# Mutating a minibinder against an SRPBCC family protein

Target, from Lolliginicoccus (possibly one domain of the protein): MDITRHINAPVGRVWRIITDLDNAADVLDGITRIERLSGDGYEVGTRWRETRKMLGREASEEMWVTEVEAPHRTVVAAGHGSVSYETEFQLADSDGGTAVTMRFSARMPERRGLRKLADKAMVRLGTSLTRKAMEKDLYCIAREAEKTT

Starting binder, 94 residues in four helices: GDDDEELLREILEPLLYAGRYGYYFYAALFDDDDDDDDDDDEDRRDRREIIRYLIEAAEDELDDLRDDDDLDREEIEELEDAYRFILRVLRRAA

This is the structural model for those sequences.
């Protein structure tokens, strides 16, 4: 699943906003707290706990960087227990601005029988929720990147 | 009851794999966390709001199934039955 948004700002500025963990809570409306777990910059192995508020309740998830190709590409993994998934950010110069593509991927253990059908429906629902949330995050990134200097 | 809660957890378990935002919905409902220990009424209200949000999302997906060009008729019917079951579980928990 992927989404793309054009941002009217140079690639370098968009890259700095996306990779600035220390200011993420000020930029992304849904994030209430970032707690660094390892690293003091943005490189492979940088790890943090990200807390978000959803309809009055908070939840936290551990995140870490698996790939960095500055200023064009980074992959962030997320996990809780034995579950993990990835989000790829890809930035390309486009018409004097930046095309940002976020690509999400995850693998679900297969369950059998009647649960398989309910799981398929719930995965479809969860993908829709994730798409909406990713679109909102890209809006916040664009808003920050497009501020007048 | 306890049986209803276990069924809700089971039905929503795939959200753990649906990306960080699916995980956040699951964790927000079921995380054994005592950070909000000063208002039980507000916590119950917040839980009901999350469940209502999921109900609306499931209703939207159910409505969209017939317009999905990637699904054949049998797949649509199976997903409709699955969403109706999911909706019964969610509505009972609301």

The target site has a helical side, roughly R115 to D137, where nonpolar M122, L125 and L129 lie among charged residues. Its other side consists of strands and loops, including R52 to E61, H80, V83 and M108.

All structures here are computed, as is every judgment that binding rises, falls or holds, and nothing is measured. Mutations are always in the binder, and each trial is compared with the running best, initially the starting design.

## Trial 1: D43T/A58L/L79D

Is D43T/A58L/L79D a gain, a loss or neutral for binding?

Result: A large predicted loss. In binder helix 4, D79 trades leucine's packing against target K120 and A121 for salt bridges to K120 and R124. Binder E61 loses its own bridge to R124, so the acids may compete. T43 gives up its bonds to target R57, while L58 reaches target L125.

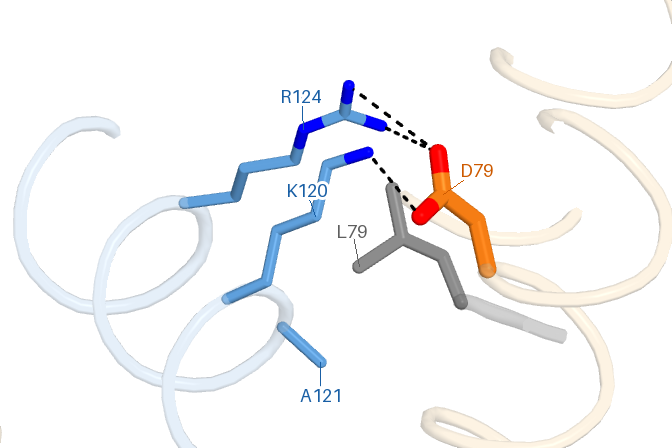
L79D beside target K120, A121 and R124, with the old side chain gray, the new one orange and the target blue. Throughout, dashed lines are the polar contacts of just the one model drawn; the description keeps to bonds found in a majority of the models.

## Trial 2: L12E/F25V/L65F

What's the binding verdict on L12E/F25V/L65F?

Result: Unfavorable, with much weaker binding predicted. E12 abandons target M122, the smaller V25 keeps target M54 but misses L129, and F65 only grazes target R124. Thinner nonpolar packing is a plausible cause.

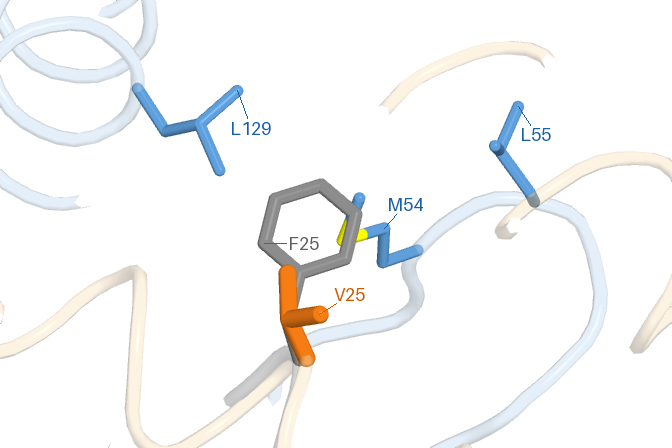
F25V with target M54, L55 and L129.

## Trial 3: A28S/L65F/A82V

Should A28S/L65F/A82V keep, gain or lose binding?

Result: It is expected to lose a great deal. S28 retains the backbone hydrogen bond to target R57, and V82 adds target A118 and A121 to its L117 contact. However, F65 again slips off target R124, and binder helix 1 loses salt bridges to target R111 and R115. The bulkier residues may shift the fit.

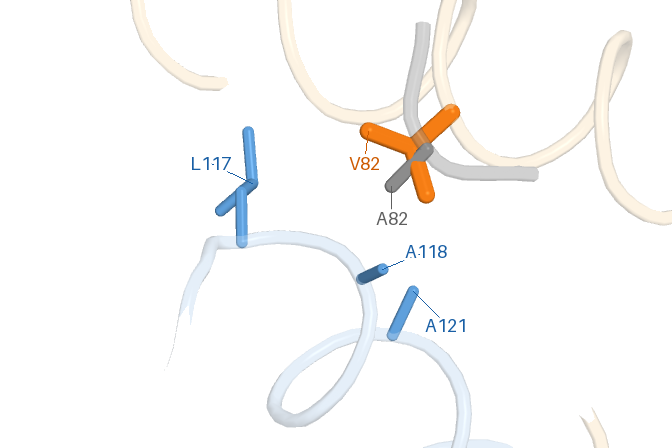
A82V with target L117, A118 and A121.

## Trial 4: L15F/L65M/L79A

Would you label L15F/L65M/L79A a gain, a loss or neutral?

Result: Predicted neutral. In binder helix 1, F15 extends from target M122 to L125, G126 and L129. Flexible M65 stays against target R124, while A79 loses its target contacts. Added and lost packing may cancel.

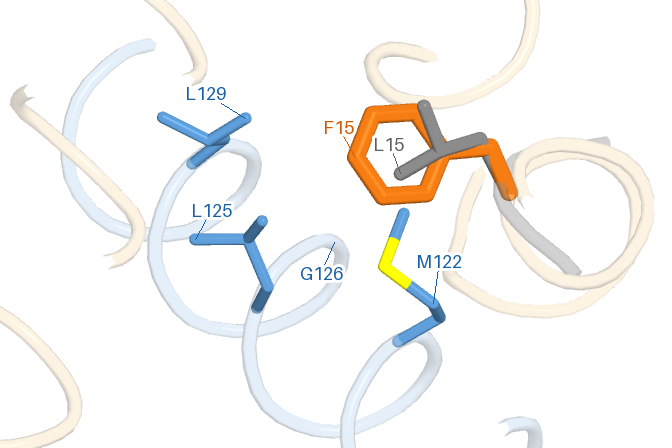
L15F with target M122, L125, G126 and L129.

## Trial 5: L16Y/Y21R/G22H

What's the verdict on L16Y/Y21R/G22H?

Result: Indifferent, with no real change in modelled binding. In the loop after binder helix 1, R21 replaces tyrosine's hydrogen bond to target D137 with a salt bridge, but sits near positive target R52, a possible offset. Y16 still touches target H80 without the backbone hydrogen bond, and H22 reaches target M54 and L129.

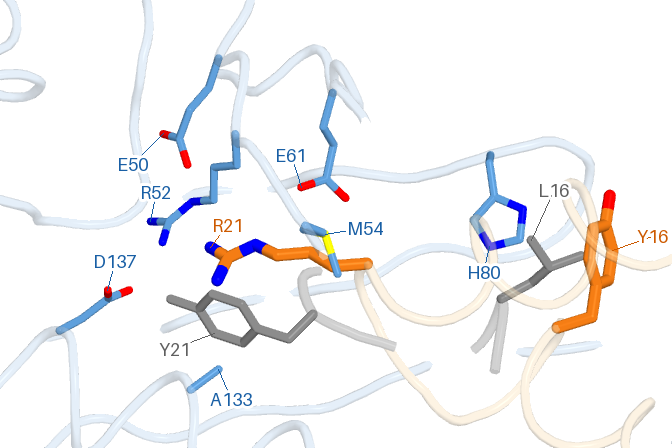
Y21R and L16Y with target residues including R52, H80 and D137.

## Trial 6: Y23T/L54F/E78K

Is Y23T/L54F/E78K expected to keep, gain or lose binding?

Result: Likely to keep it. In binder helix 2, T23 loses the hydrogen bond to the backbone of target S60 but still meets E61 and H80. F54 fits more closely against target L125 and L129, perhaps compensating. K78 touches target L117 just as glutamate does.

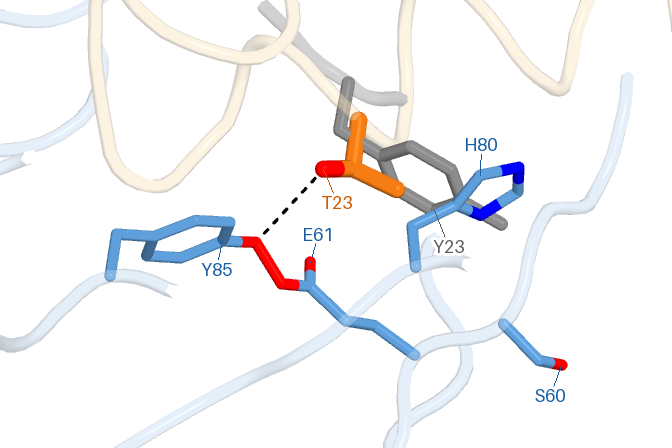
Y23T with target S60, E61, H80 and Y85.

## Trial 7: Y17L/A58W/Y83G

Does Y17L/A58W/Y83G count as a gain, a loss or neutral?

Result: A large computed loss. Binder Y17 spans target V83, M108 and P109, whereas leucine reaches only M108. In helix 4, G83 removes a ring lying against target A121, R124 and L125, along with its hydrogen bonds to the target backbone. W58 covers A121 and L125, apparently without making up the difference.

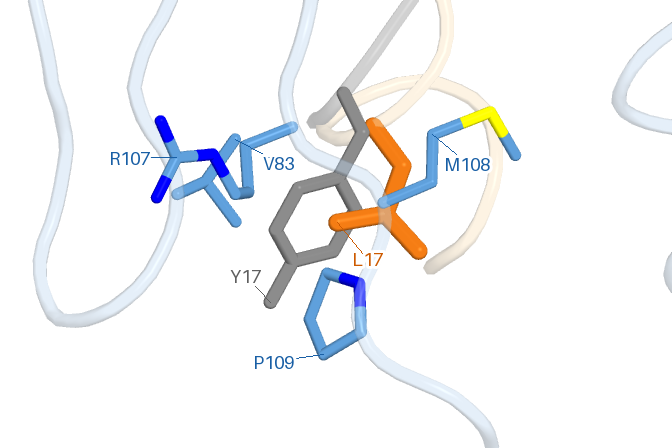
Y17L with target V83, R107, M108 and P109.

## Trial 8: E10L/L54Q/Y83W

How does the verdict fall on E10L/L54Q/Y83W?

Result: Unfavorable, with far weaker binding expected. W83 still rests against target A121 and L125 but lacks tyrosine's hydrogen bonds to their backbone, suggesting that a ring alone is insufficient. L10 also forfeits the salt bridge to target R115, and polar Q54 only brushes target L125.

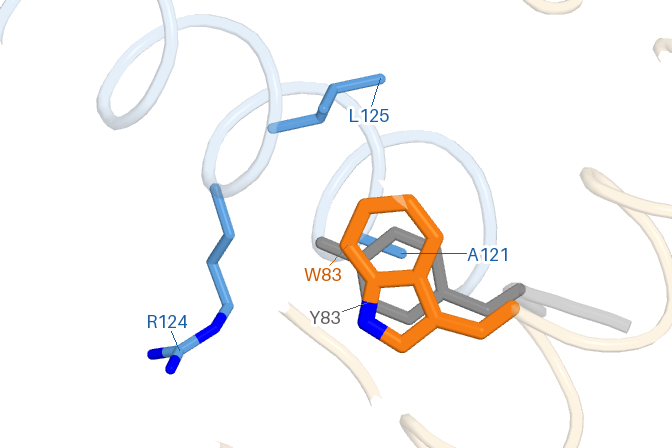
Y83W with target A121, R124 and L125.

## Trial 9: G19L/L79D/Y83G

Will G19L/L79D/Y83G keep, gain or lose binding?

Result: It is predicted to lose heavily. Loop residue L19 reaches target G126 and L129, while binder F25 loses L129, perhaps displaced. D79 again bridges to target K120 and R124, and G83 again strips away tyrosine's packing and hydrogen bonds.

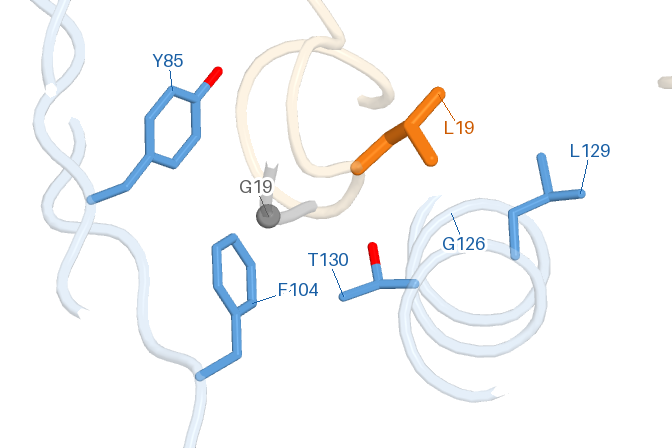
G19L with target Y85, F104, G126, L129 and T130.

## Trial 10: Y21G/D32P/D43G

Gain, loss or neutral: which label fits Y21G/D32P/D43G?

Result: A predicted gain, making this the running best. G21 sheds tyrosine's contacts with target R52, A133, M134 and D137, and its backbone hydrogen-bonds to target T130. Glycine may let the loop settle closer. G43 keeps the backbone bond to target R57, while binder D38 takes over the salt bridge. P32 has no lasting target contact. No single mutation can be credited, and all three carry forward.

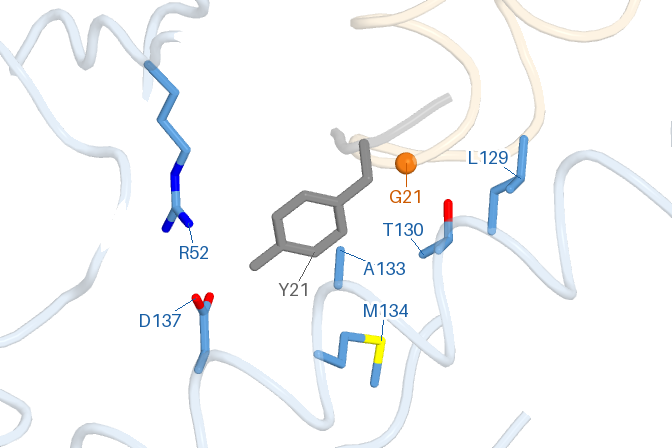
Y21G with target residues including R52, T130 and D137.

## Trial 11: R20A/I50V/E80Q

What's the binding verdict on R20A/I50V/E80Q?

Result: Indifferent, with essentially no predicted change. A20 loses a salt bridge to target D137 but escapes the like charge of target R52 and forms a backbone hydrogen bond to target Y85, possibly an even trade. V50 keeps target L55 but not R57. Binder position 80 stays off the interface.

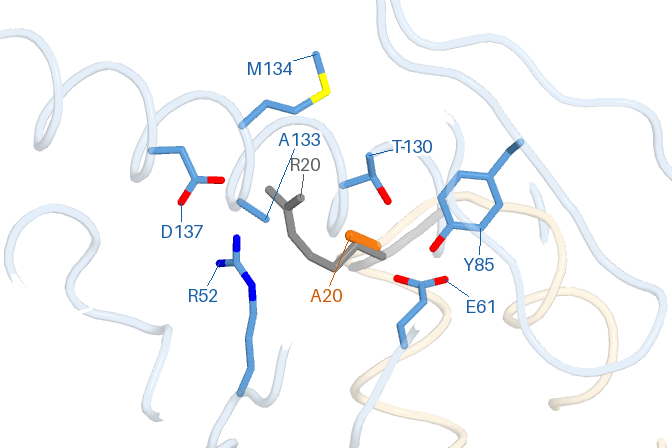
R20A with target residues including R52, Y85 and D137.

## Trial 12: I11V/A18F/F85W

Is I11V/A18F/F85W likely to keep, gain or lose binding?

Result: It is predicted to gain, and becomes the running best with all three mutations. Loop residue F18 adds target V123 and T127 to its G126 contact and retains the backbone bond to T130. In binder helix 4, W85 extends from target A118 to R115. V11 remains marginal. The larger rings probably cover more of the helical side, though their contributions cannot be separated.

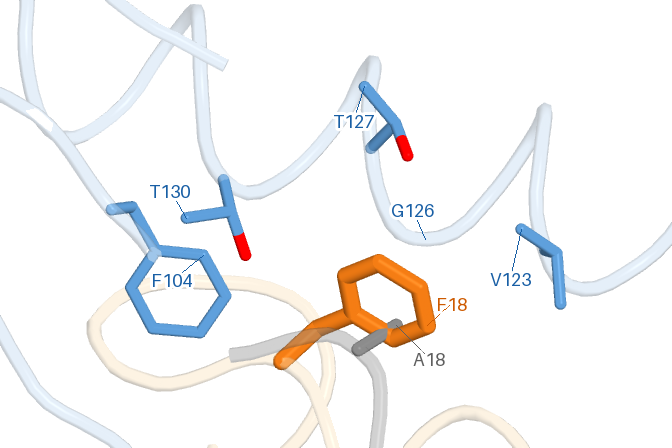
A18F with target F104, V123, G126, T127 and T130.

## Trial 13: G19L/D46E/L79V

Should G19L/D46E/L79V be labelled a gain, a loss or neutral?

Result: A predicted loss. L19 exchanges glycine's backbone hydrogen bond to target T130 for contact with L129, hinting that a bulky side chain disturbs the loop. E46 gains a salt bridge to target R57 but leaves G56. The shorter V79 keeps target K120, losing A121 and R124.

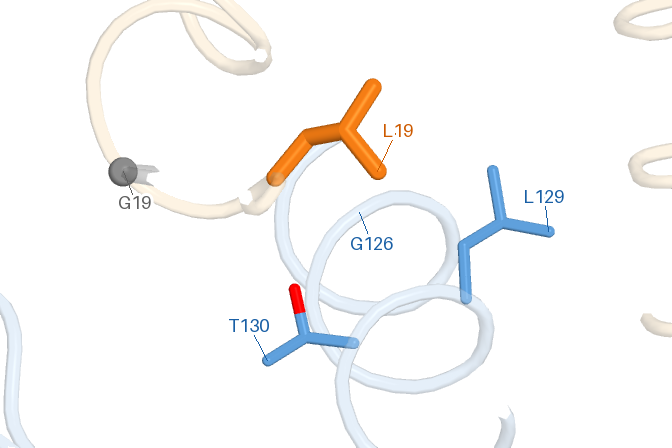
G19L with target G126, L129 and T130, the old binder laid onto the new pose.

## Trial 14: Y17V/D46N/Y83L

What verdict does Y17V/D46N/Y83L receive?

Result: Unfavorable, with weaker modelled binding. V17 holds target V83 and M108 and swaps P109 for A106. L83 touches target A121 but has no hydroxyl to bond with the target backbone. N46 preserves the contacts with target G56 and R57, so the two lost tyrosines are the likelier cause.

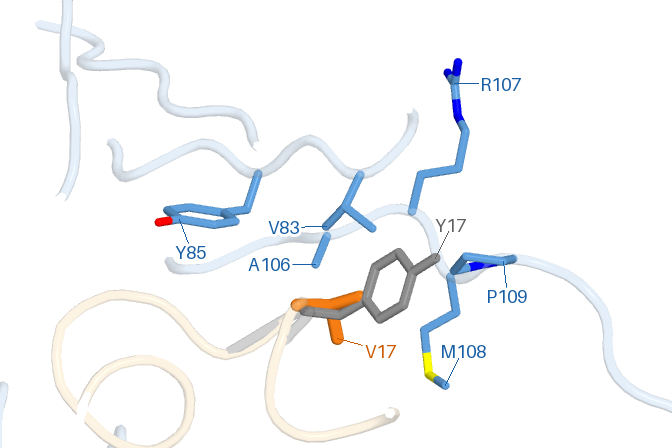
Y17V with target residues including V83, A106, M108 and P109.

## Trial 15: L16P/G22D/D33Y

Would L16P/G22D/D33Y keep, gain or lose binding?

Result: A steep drop is expected. In the loop after binder helix 2, D33 hydrogen-bonds to target E58 and S60, while Y33 finds no stable partner. P16 keeps the backbone bond to target H80 but loses the packing, and proline may strain helix 1. D22 bonds to target T130 but places a charge against nonpolar L129.

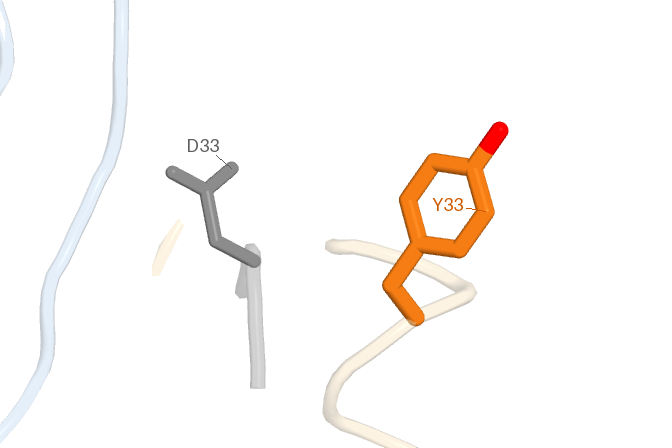
D33Y, with the old binder laid onto the new pose and no target residue close enough to draw.

## Trial 16: Y23H/P32E/L54I

Is Y23H/P32E/L54I best called a gain, a loss or neutral?

Result: A computed loss. H23 keeps target E61 and H80 but loses S60, while E32 and I54 have little or no target contact. Threonine at 23 also lacks the S60 bond in a neutral trial, so these contacts do not settle the cause. Lost backbone bonds from binder F18 and G22 to target T130 may contribute.

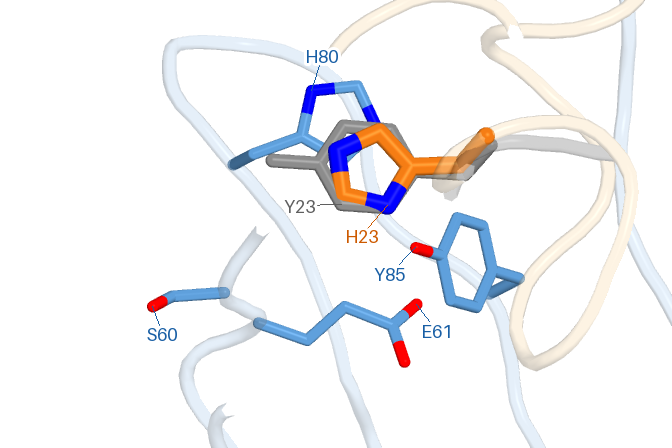
Y23H with target S60, E61, H80 and Y85.

## Trial 17: Y17S/L29N/P32K

What's the verdict on Y17S/L29N/P32K?

Result: Unfavorable, with much weaker binding predicted. Small, polar S17 keeps only target V83, leaving M108 and P109. Neighboring binder F18 and G19 lose their backbone bonds to target T130, so the tyrosine may help seat the loop. N29 still hydrogen-bonds to target R57, and K32 makes no lasting contact.

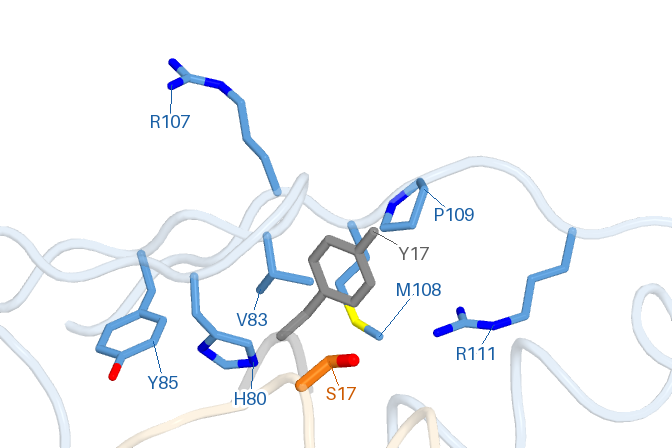
Y17S with target residues including V83, M108 and P109.

## The final design

The overall best comes from trial 12 and carries I11V/A18F/Y21G/D32P/D43G/F85W. Its interface is confidently modelled, and its predicted binding is far better than the starting design's.

Final sequence: GDDDEELLREVLEPLLYFGRGGYYFYAALFDPDDDDDDDDDEGRRDRREIIRYLIEAAEDELDDLRDDDDLDREEIEELEDAYRWILRVLRRAA

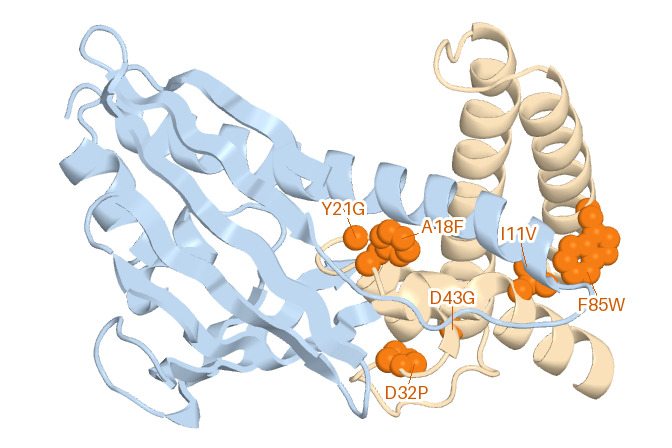
The whole final complex, with the target pale blue, the binder pale orange and side chains that differ from the start as orange spheres.

## What this target wants

Every trial combines mutations, so preferences at single positions are inferences.

The predictions favor tyrosine at binder 17, spanning target V83, M108 and P109, and at binder 83, bonding to the backbone of target A121 and L125. Every variant replacing either fares worse. They also favor large rings at binder 18 and 85 against the helical side, and glycines at 19 and 21 in the loop that meets target T130.

Nonpolar binder residues 12, 14, 15 and 86 surround target M122, while binder Y24 and F25 cover target M54. Around these patches, the favored design pairs its acidic E10, E13, D38 and D68 with target R115, R111, R57 and R124, respectively, and its D33 bonds to target E58 and S60.

The predictions argue against leucine at binder 19, phenylalanine at 65 and aspartate at 79. More generally, they discourage giving up nonpolar packing or backbone hydrogen bonds just to add a salt bridge or a bulkier side chain.